# Fitting a minibinder to a dehydratase surface

A tryptophan flanked by proline and methionine marks this site on 3-hydroxydecanoyl-[acyl-carrier-protein] dehydratase, an enzyme of fatty acid synthesis from Alphaproteobacteria. The site also includes a helix bearing serine and leucine, and an accessible strand.

Target sequence: MPNPHDFHTPQPSYTRDELLRSSEGGYFGPGNAQLPAPPMLMMDRITEISLDGGEFGKGHVVGELDIVPGHWFFDCHYRGDAMMPGSLGLDAMWQMIGYWLGWSGSPGKGRAIGVGEVECTGTITPETRRVRYEVAMRMVRRGKLVLGIADGRVLADGACVFTAKDMRVGLTKAVD

Starting minibinder, 65 residues: MKELIEKTLKEFRKRSKEEGYSPLSANAYVFKQEGKRYLVVWMFRAKRVNGEDKPDALVARIPLN

A model of the two together, with the target as the first chain:
């Protein structure tokens, strides 16, 4: 797989249109990092992304999702009791780890491998205005297999509603 | 734990087929809320309605305490 930096010069932030381009494939080169497309894309922008920021000084990503009443998940989760599933917040953070790995120059496509400790302390409802995802890279191993490990949290209008520790994303080569 | 996840996903796939949905992705994780532990199994799925994809989710929250 080609070097992601031959196809994209890292930026410190990304707009929705730029994330949509990443979802179309080839943004970091063929077979490399690719965000899911709507409706699975769970962020409207990346406001911060760095190689050395975050709690551990080993990189971070901050993303945002603007909440609107028409979001598809409010129609089905749950009928009569609308809330954003915590699983979508976790998925957003896995998407962000995969994006960070490609952005940082690692070839291959990201796959969520797992998560350690997860805690839910609140809910996201149609009255929420903005969700913020904060991901801090704890460790990156760049060998034959690339593995990113990160901690993260989800904030609803500034209040922490979900935490995840030891989120794991591996990069795989696109073979066959 | 793995067997419970697989059983739940099998049920989600069966229900999705019966309801005309295509599975898109699935995940499972253990979470803690107010000192209690839960297994969450969830599946994103979609159905084509009038030429457009309509997304949906199935979620099971299973107590583990």
């Amino acid at each position: 797989m080609p070097n992601p930096h031959d196809f994209h010069t890292p930026q410190p932030s990304y707009t929705r249109d730029e994330l949509l381009r990443s979802s179309e494939g080839g943004y970091f080169g063929p077979g490399n990092a690719q965000l899911p497309a709507p409706p699975m894309l769970m962020m409207d922008r990346i406001t911060e992304i760095s190689l050395d920021g975050g709690e551990f000084g080993k990189g971070h990503v901050v993303g945002e999702l603007d909440i609107v009443p028409g979001h598809w998940f409010f129609d089905c989760h749950y009928r009569g009791d609308a809330m954003m599933p915590g699983s979508l917040g976790l998925d957003a953070m896995w998407q962000m780890i995969g994006y960070w790995l490609g952005w940082s120059g690692s070839p291959g496509k990201g796959r969520a491998i797992g998560v350690g400790e997860v805690e839910c302390t609140g809910t996201i409802t149609p009255e929420t205005r903005r969700v913020r995802y904060e991901v801090a890279m704890r460790m990156v191993r760049r060998g034959k297999l690339v593995l990113g490990i990160a901690d993260g949290r989800v904030l609803a209008d500034g209040a922490c509603v979900f935490t995840a520790k030891d989120m794991r994303v591996g990069l795989t080569k696109a073979v066959d | 734990m793995k067997e419970l996840i697989e059983k739940t996903l099998k049920e989600f796939r069966k229900r999705s087929k019966e309801e005309g949905y295509s599975p898109l992705s699935a995940n499972a994780y253990v979470f803690k809320q107010e000192g209690k532990r839960y297994l969450v199994v969830w599946m994103f799925r979609a159905k084509r309605v009038n030429g457009e994809d309509k997304p949906d989710a199935l979620v099971a929250r299973i107590p583990l305490n």

The binder meets this surface with three strands. Each candidate is compared with the parent sequence, meaning the best design up to that point. All structures and binding effects here are computational predictions that only experiments could confirm.

## 1. Val30Tyr/Phe31Leu/Phe44Arg

Problem: What happens when Val30Tyr/Phe31Leu/Phe44Arg alters the binder's first and second strands?

Solution: The candidate is expected to be a weaker binder and is set aside. In the parent sequence, Val30 grazes the target, Phe31 rests on target Val118 and Cys120, and Phe44 meets target Met40, Trp72 and Leu88. The candidate cannot be placed reliably. A charged arginine may suit that nonpolar patch poorly, though its effect is not isolated.

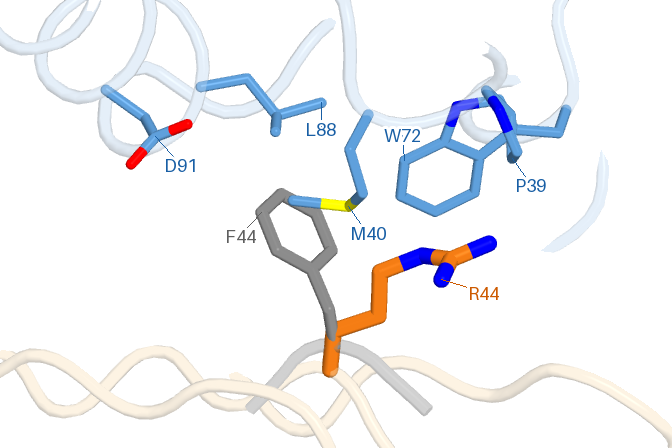
Phe44Arg, with the old side chain gray, the new one orange, and target residues including Met40, Trp72 and Leu88 blue. In every panel, a dashed line is a polar contact in that particular model; the text counts only contacts that most of the models share.

## 2. Tyr29Phe/Asp56Gly

Problem: How does the binder respond to Tyr29Phe/Asp56Gly, which removes a hydroxyl and an acidic side chain?

Solution: The pair is expected to reduce affinity. Binder Tyr29 hydrogen-bonds to target Ser87, while Asp56, in the third strand, lies against target Cys76. No dependable model emerges for the candidate, but phenylalanine lacks the hydroxyl for that bonding and glycine has no side chain to pack, so either loss could matter.

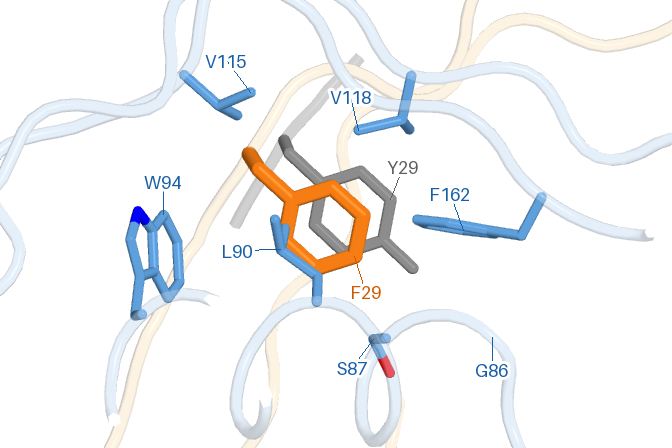
Tyr29Phe among target Ser87, Leu90 and Val118.

## 3. Val40Tyr

Problem: What does the larger side chain of Val40Tyr do in the second strand?

Solution: It is expected to enhance affinity and is carried forward. Valine only brushes target Ser87, whereas tyrosine packs against it and hydrogen-bonds to target His77. The longer reach and polar tip probably explain the gain. Elsewhere, binder Trp42 gains target Trp72 and Pro85, and binder Tyr29 gains Phe162 while giving up part of its hydrogen bonding to Ser87.

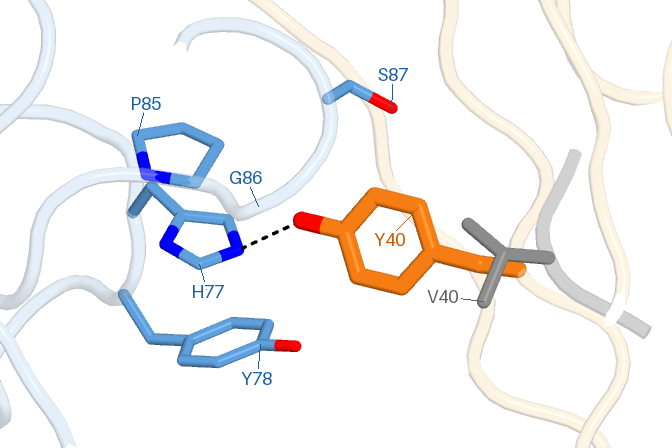
Val40Tyr beside target His77, Tyr78 and Ser87.

## 4. Pro55Val

Problem: How does Pro55Val, a nonpolar exchange in the third strand, affect binding?

Solution: A weaker binder is expected, so proline stays. Its ring sits against target Pro39 and Trp72, while the valine candidate has no trustworthy bound arrangement. This spot may prefer a compact residue to a branched one.

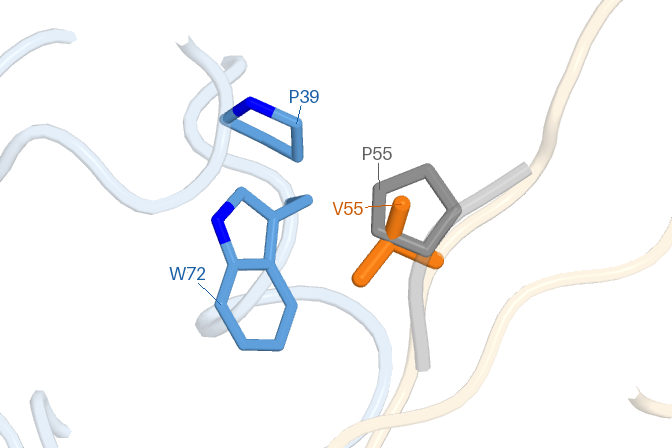
Pro55Val next to target Pro39 and Trp72.

## 5. Asn27Leu/Asp56Ala

Problem: What follows when Asn27Leu/Asp56Ala makes two polar positions nonpolar?

Solution: The mutations are expected to reduce affinity sharply. In the parent sequence, Asn27 touches target Trp94, and Asp56 both touches target Cys76 and forms a salt bridge with Arg79. The candidate's placement is uncertain. Losing the charge pair is a plausible cost, but the leucine may contribute too.

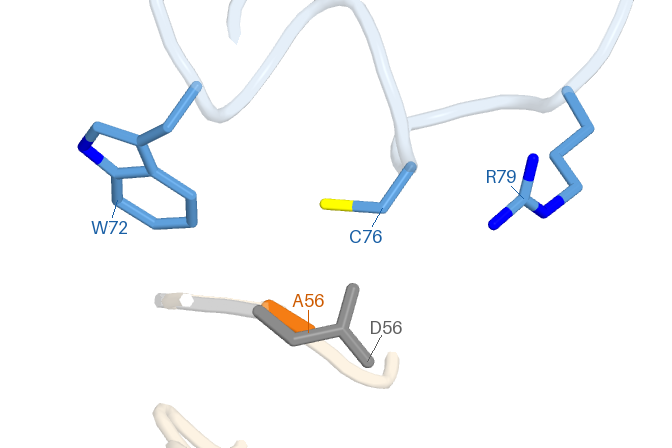
Asp56Ala near target Trp72, Cys76 and Arg79.

## 6. Trp42Phe/Phe44Ala

Problem: What is the effect of shrinking two second-strand aromatics with Trp42Phe/Phe44Ala?

Solution: This candidate is expected to be a stronger binder and becomes the parent sequence. Binder position 42 keeps target Pro85, Ser87 and Leu88, and position 44 keeps Met40. Both lose target Trp72, as does binder Ala57, while binder Leu24 gains Met40. Smaller side chains may let the sheet settle more comfortably despite the lost contacts.

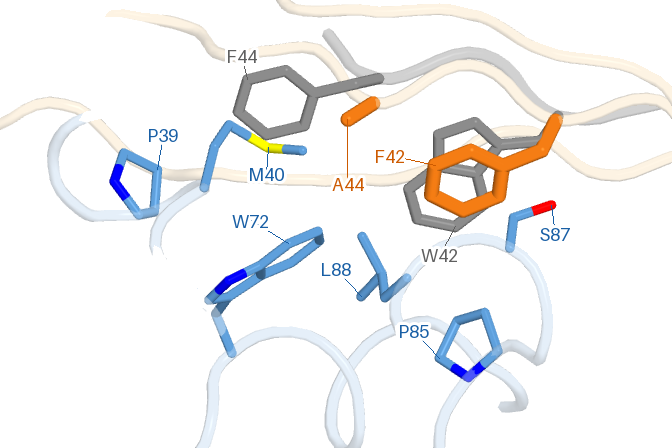
Trp42Phe/Phe44Ala facing target Met40, Trp72, Pro85 and Leu88.

## 7. Phe42Trp

Problem: With binder Ala44 in place, what does the reversal Phe42Trp do?

Solution: It is expected to reduce affinity, so Phe42 remains. Tryptophan regains target Trp72 and retains Pro85, Ser87 and Leu88, so the contacts alone do not explain the decline. The single mutation does isolate a predicted preference for phenylalanine in this setting, perhaps because the larger ring crowds the interface.

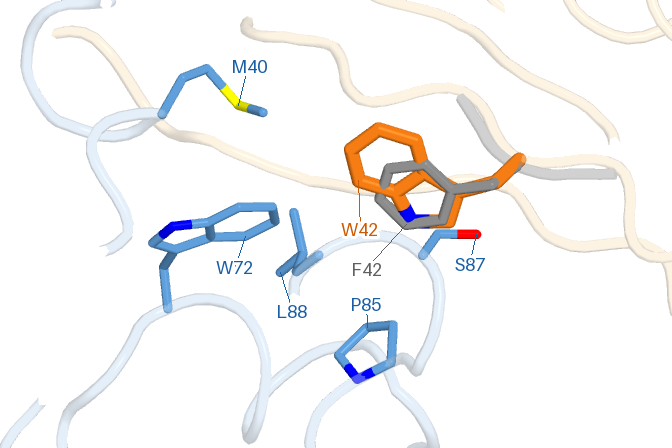
Phe42Trp with target Trp72, Pro85, Ser87 and Leu88.

## 8. Phe31Leu/Asp53Leu

Problem: How does Phe31Leu/Asp53Leu, placing leucines in the first and third strands, fare?

Solution: The pair is expected to enhance affinity, and both mutations are kept. Leu31 holds target Val118 and Cys120 and adds Glu119. Leu53 reaches target Pro39, where aspartate has no lasting contact, plausibly extending the nonpolar interface. Neither leucine can take sole credit.

Binder Tyr29 also recovers its fuller hydrogen bonding to target Ser87, and binder Ala57 returns to Trp72. In exchange, binder Asn27 loses a hydrogen bond to Ser87, and binder Tyr40 loses its hold on His77 and Ser87.

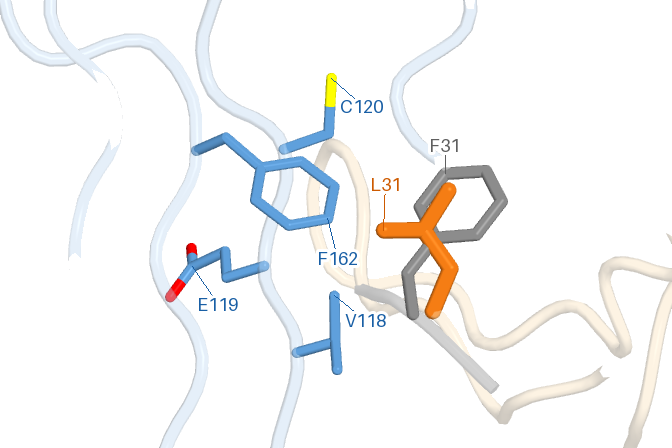
Phe31Leu alongside target Val118, Glu119 and Cys120.

## 9. Leu24Pro/Tyr40Asp

Problem: What comes of introducing a proline and an acid through Leu24Pro/Tyr40Asp?

Solution: The result is expected to be a weaker binder. Leu24, in the first strand, lies against target Pro39 and Met40, and Tyr40 now only skims target Tyr78 and Ser87. Neither replacement maintains a contact. Lost nonpolar packing is a likely cause, and proline may also distort the strand.

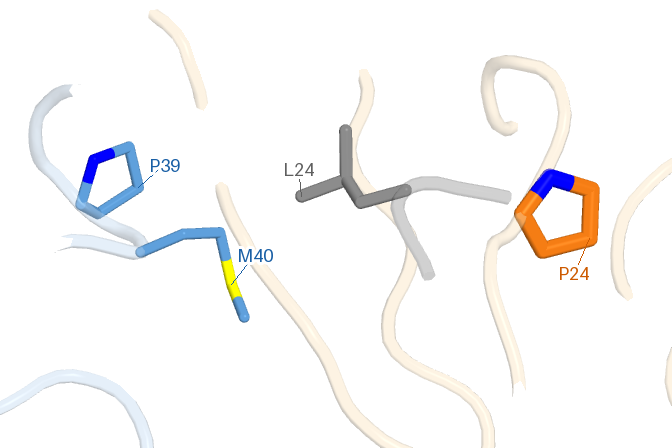
Leu24Pro near target Pro39 and Met40.

## 10. Tyr29Trp/Phe42Tyr

Problem: How does the interface take the aromatic exchanges Tyr29Trp/Phe42Tyr?

Solution: A much weaker binder is expected. Tyr29 hydrogen-bonds to target Ser87 and nestles against Leu90 and Val118, while Phe42 covers target Pro85, Ser87 and Leu88. The candidate yields no reliable complex. Tryptophan may be unable to reproduce tyrosine's fit and bonding, and the added hydroxyl at position 42 may compound the problem.

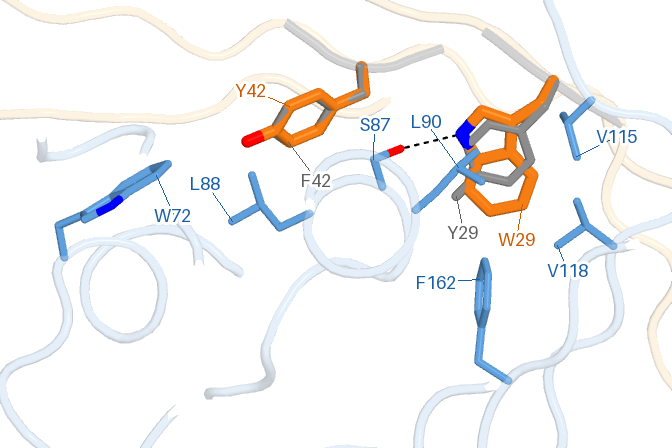
Tyr29Trp/Phe42Tyr around target Ser87, Leu88, Leu90 and Val118.

## 11. Lys32Arg/Pro55Ala

Problem: What does Lys32Arg/Pro55Ala do by swapping basic residues and removing a ring?

Solution: Affinity is expected to stay about the same, and the parent sequence is retained. Binder position 32 hydrogen-bonds to target Val118 and Cys120 backbone to backbone, which arginine preserves despite losing lysine's contact with Glu119. Ala55 still meets target Pro39 and Trp72, consistent with a compact residue being sufficient there.

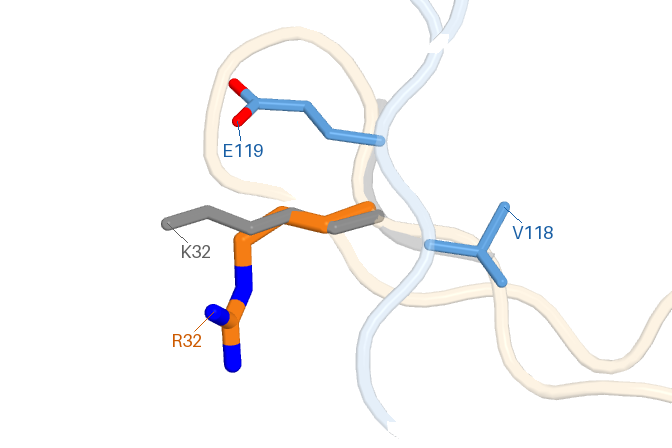
Lys32Arg beside target Val118 and Glu119.

## 12. Leu31Val/Gln33Phe/Tyr40Val

Problem: What results from Leu31Val/Gln33Phe/Tyr40Val, which changes the first strand and restores an original valine in the second?

Solution: The combination is expected to enhance affinity and becomes the parent sequence. Val31 keeps target Val118, Glu119 and Cys120, and Phe33 meets Cys120 as glutamine does. Val40 grazes target Ser87, replacing a tyrosine that has already lost its hydrogen bond. Such similar contacts leave the gain unexplained, although valine and phenylalanine both suit strands and might steady the sheet.

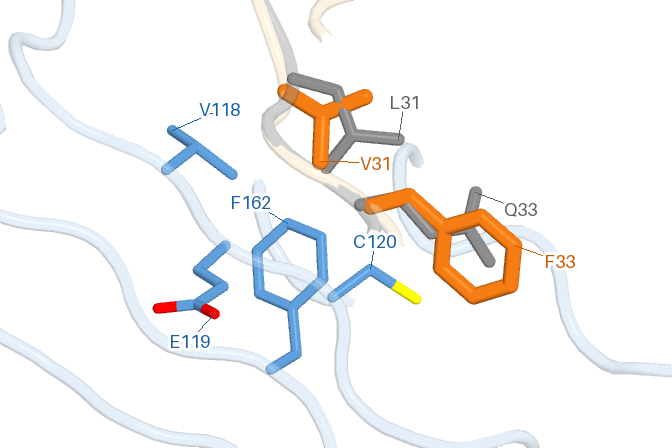
Leu31Val/Gln33Phe along target Val118, Glu119 and Cys120.

## 13. Val31Ile/Pro55Met

Problem: How does extra nonpolar bulk from Val31Ile/Pro55Met affect the design?

Solution: It is expected to reduce affinity. Ile31 touches the same target residues as valine, and Met55 adds target Met40 to Pro39 and Trp72, but binder Tyr29 loses target Phe162. Either larger side chain may nudge the sheet out of position.

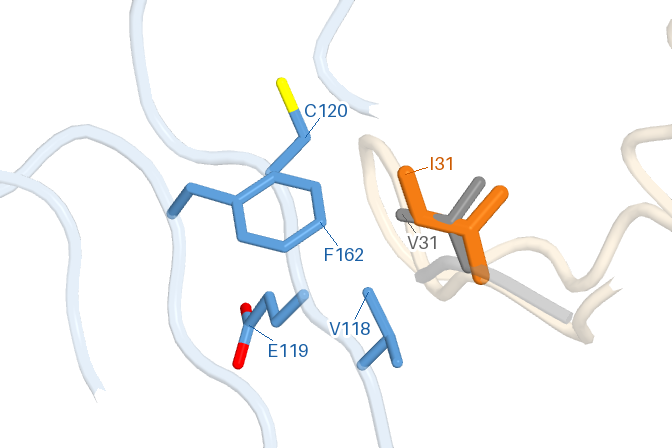
Val31Ile with target Val118, Glu119, Cys120 and Phe162.

## 14. Ala46Pro

Problem: What does Ala46Pro do in the binder's second strand?

Solution: The candidate is expected to be a weaker binder. Neither residue makes a persistent target contact, so the effect appears indirect. Proline restricts the backbone and lacks an amide hydrogen, which may disturb the binder's own sheet.

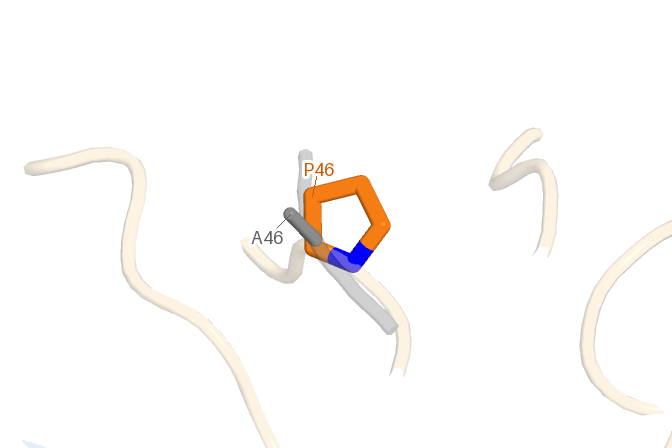
Ala46Pro, with no target residue close enough to be drawn.

## 15. Phe42Tyr/Ala60Lys

Problem: What happens when Phe42Tyr/Ala60Lys adds a hydroxyl and a positive charge?

Solution: The pair is expected to reduce affinity and is not kept. Tyr42 retains target Ser87 and Leu88 but loses Pro85, while binder Asn27 gains a hydrogen bond to target Asp91. Binder position 60 has no stable target contact in either form. The hydroxyl may fit poorly here, though an indirect effect of lysine remains possible.

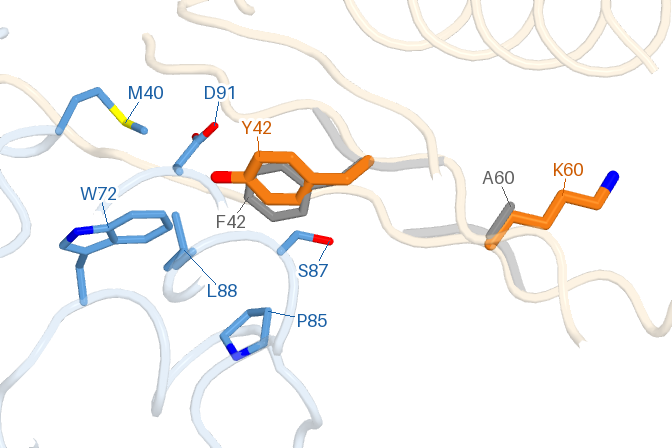
Phe42Tyr/Ala60Lys with target Pro85, Ser87, Leu88 and Asp91.

## What this target wants from a binder

Candidate 12 is the best overall and is expected to be a much stronger binder than the start. It carries Phe31Val/Gln33Phe/Trp42Phe/Phe44Ala/Asp53Leu, and its interface is modelled with confidence.

Final sequence: MKELIEKTLKEFRKRSKEEGYSPLSANAYVVKFEGKRYLVVFMARAKRVNGELKPDALVARIPLN

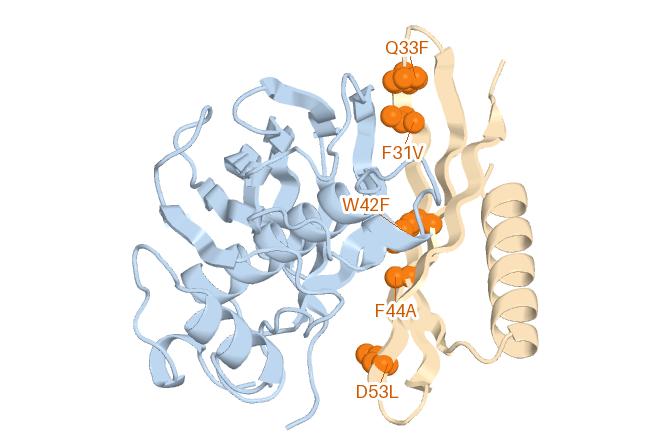
The final complex, with the target pale blue, the binder pale orange, and side chains that differ from the start as orange spheres.

The predictions favor a first strand that pairs with target Val118 and Cys120 through the backbone of binder position 32, flanked by nonpolar Val31 and Phe33. Binder Tyr29 supplies both hydrogen bonding to target Ser87 and a ring against Leu90, Val118 and Phe162.

In the second strand, they favor phenylalanine at position 42 against target Pro85, Ser87 and Leu88, accompanied by a small Ala44. Binder Leu24, Leu53, Ala57 and a compact proline or alanine at 55 cover the target's Pro39, Met40 and Trp72 patch. Binder Asn27 and Asp56 appear worth keeping, though they change only alongside other mutations.

The predictions disfavor tryptophan at binder position 42, valine at 55 and proline at 46. With less certainty, because the mutations come in combinations, they also argue against replacing Tyr29, or placing proline at 24, a charge at 40 or 44, tyrosine at 42 or methionine at 55.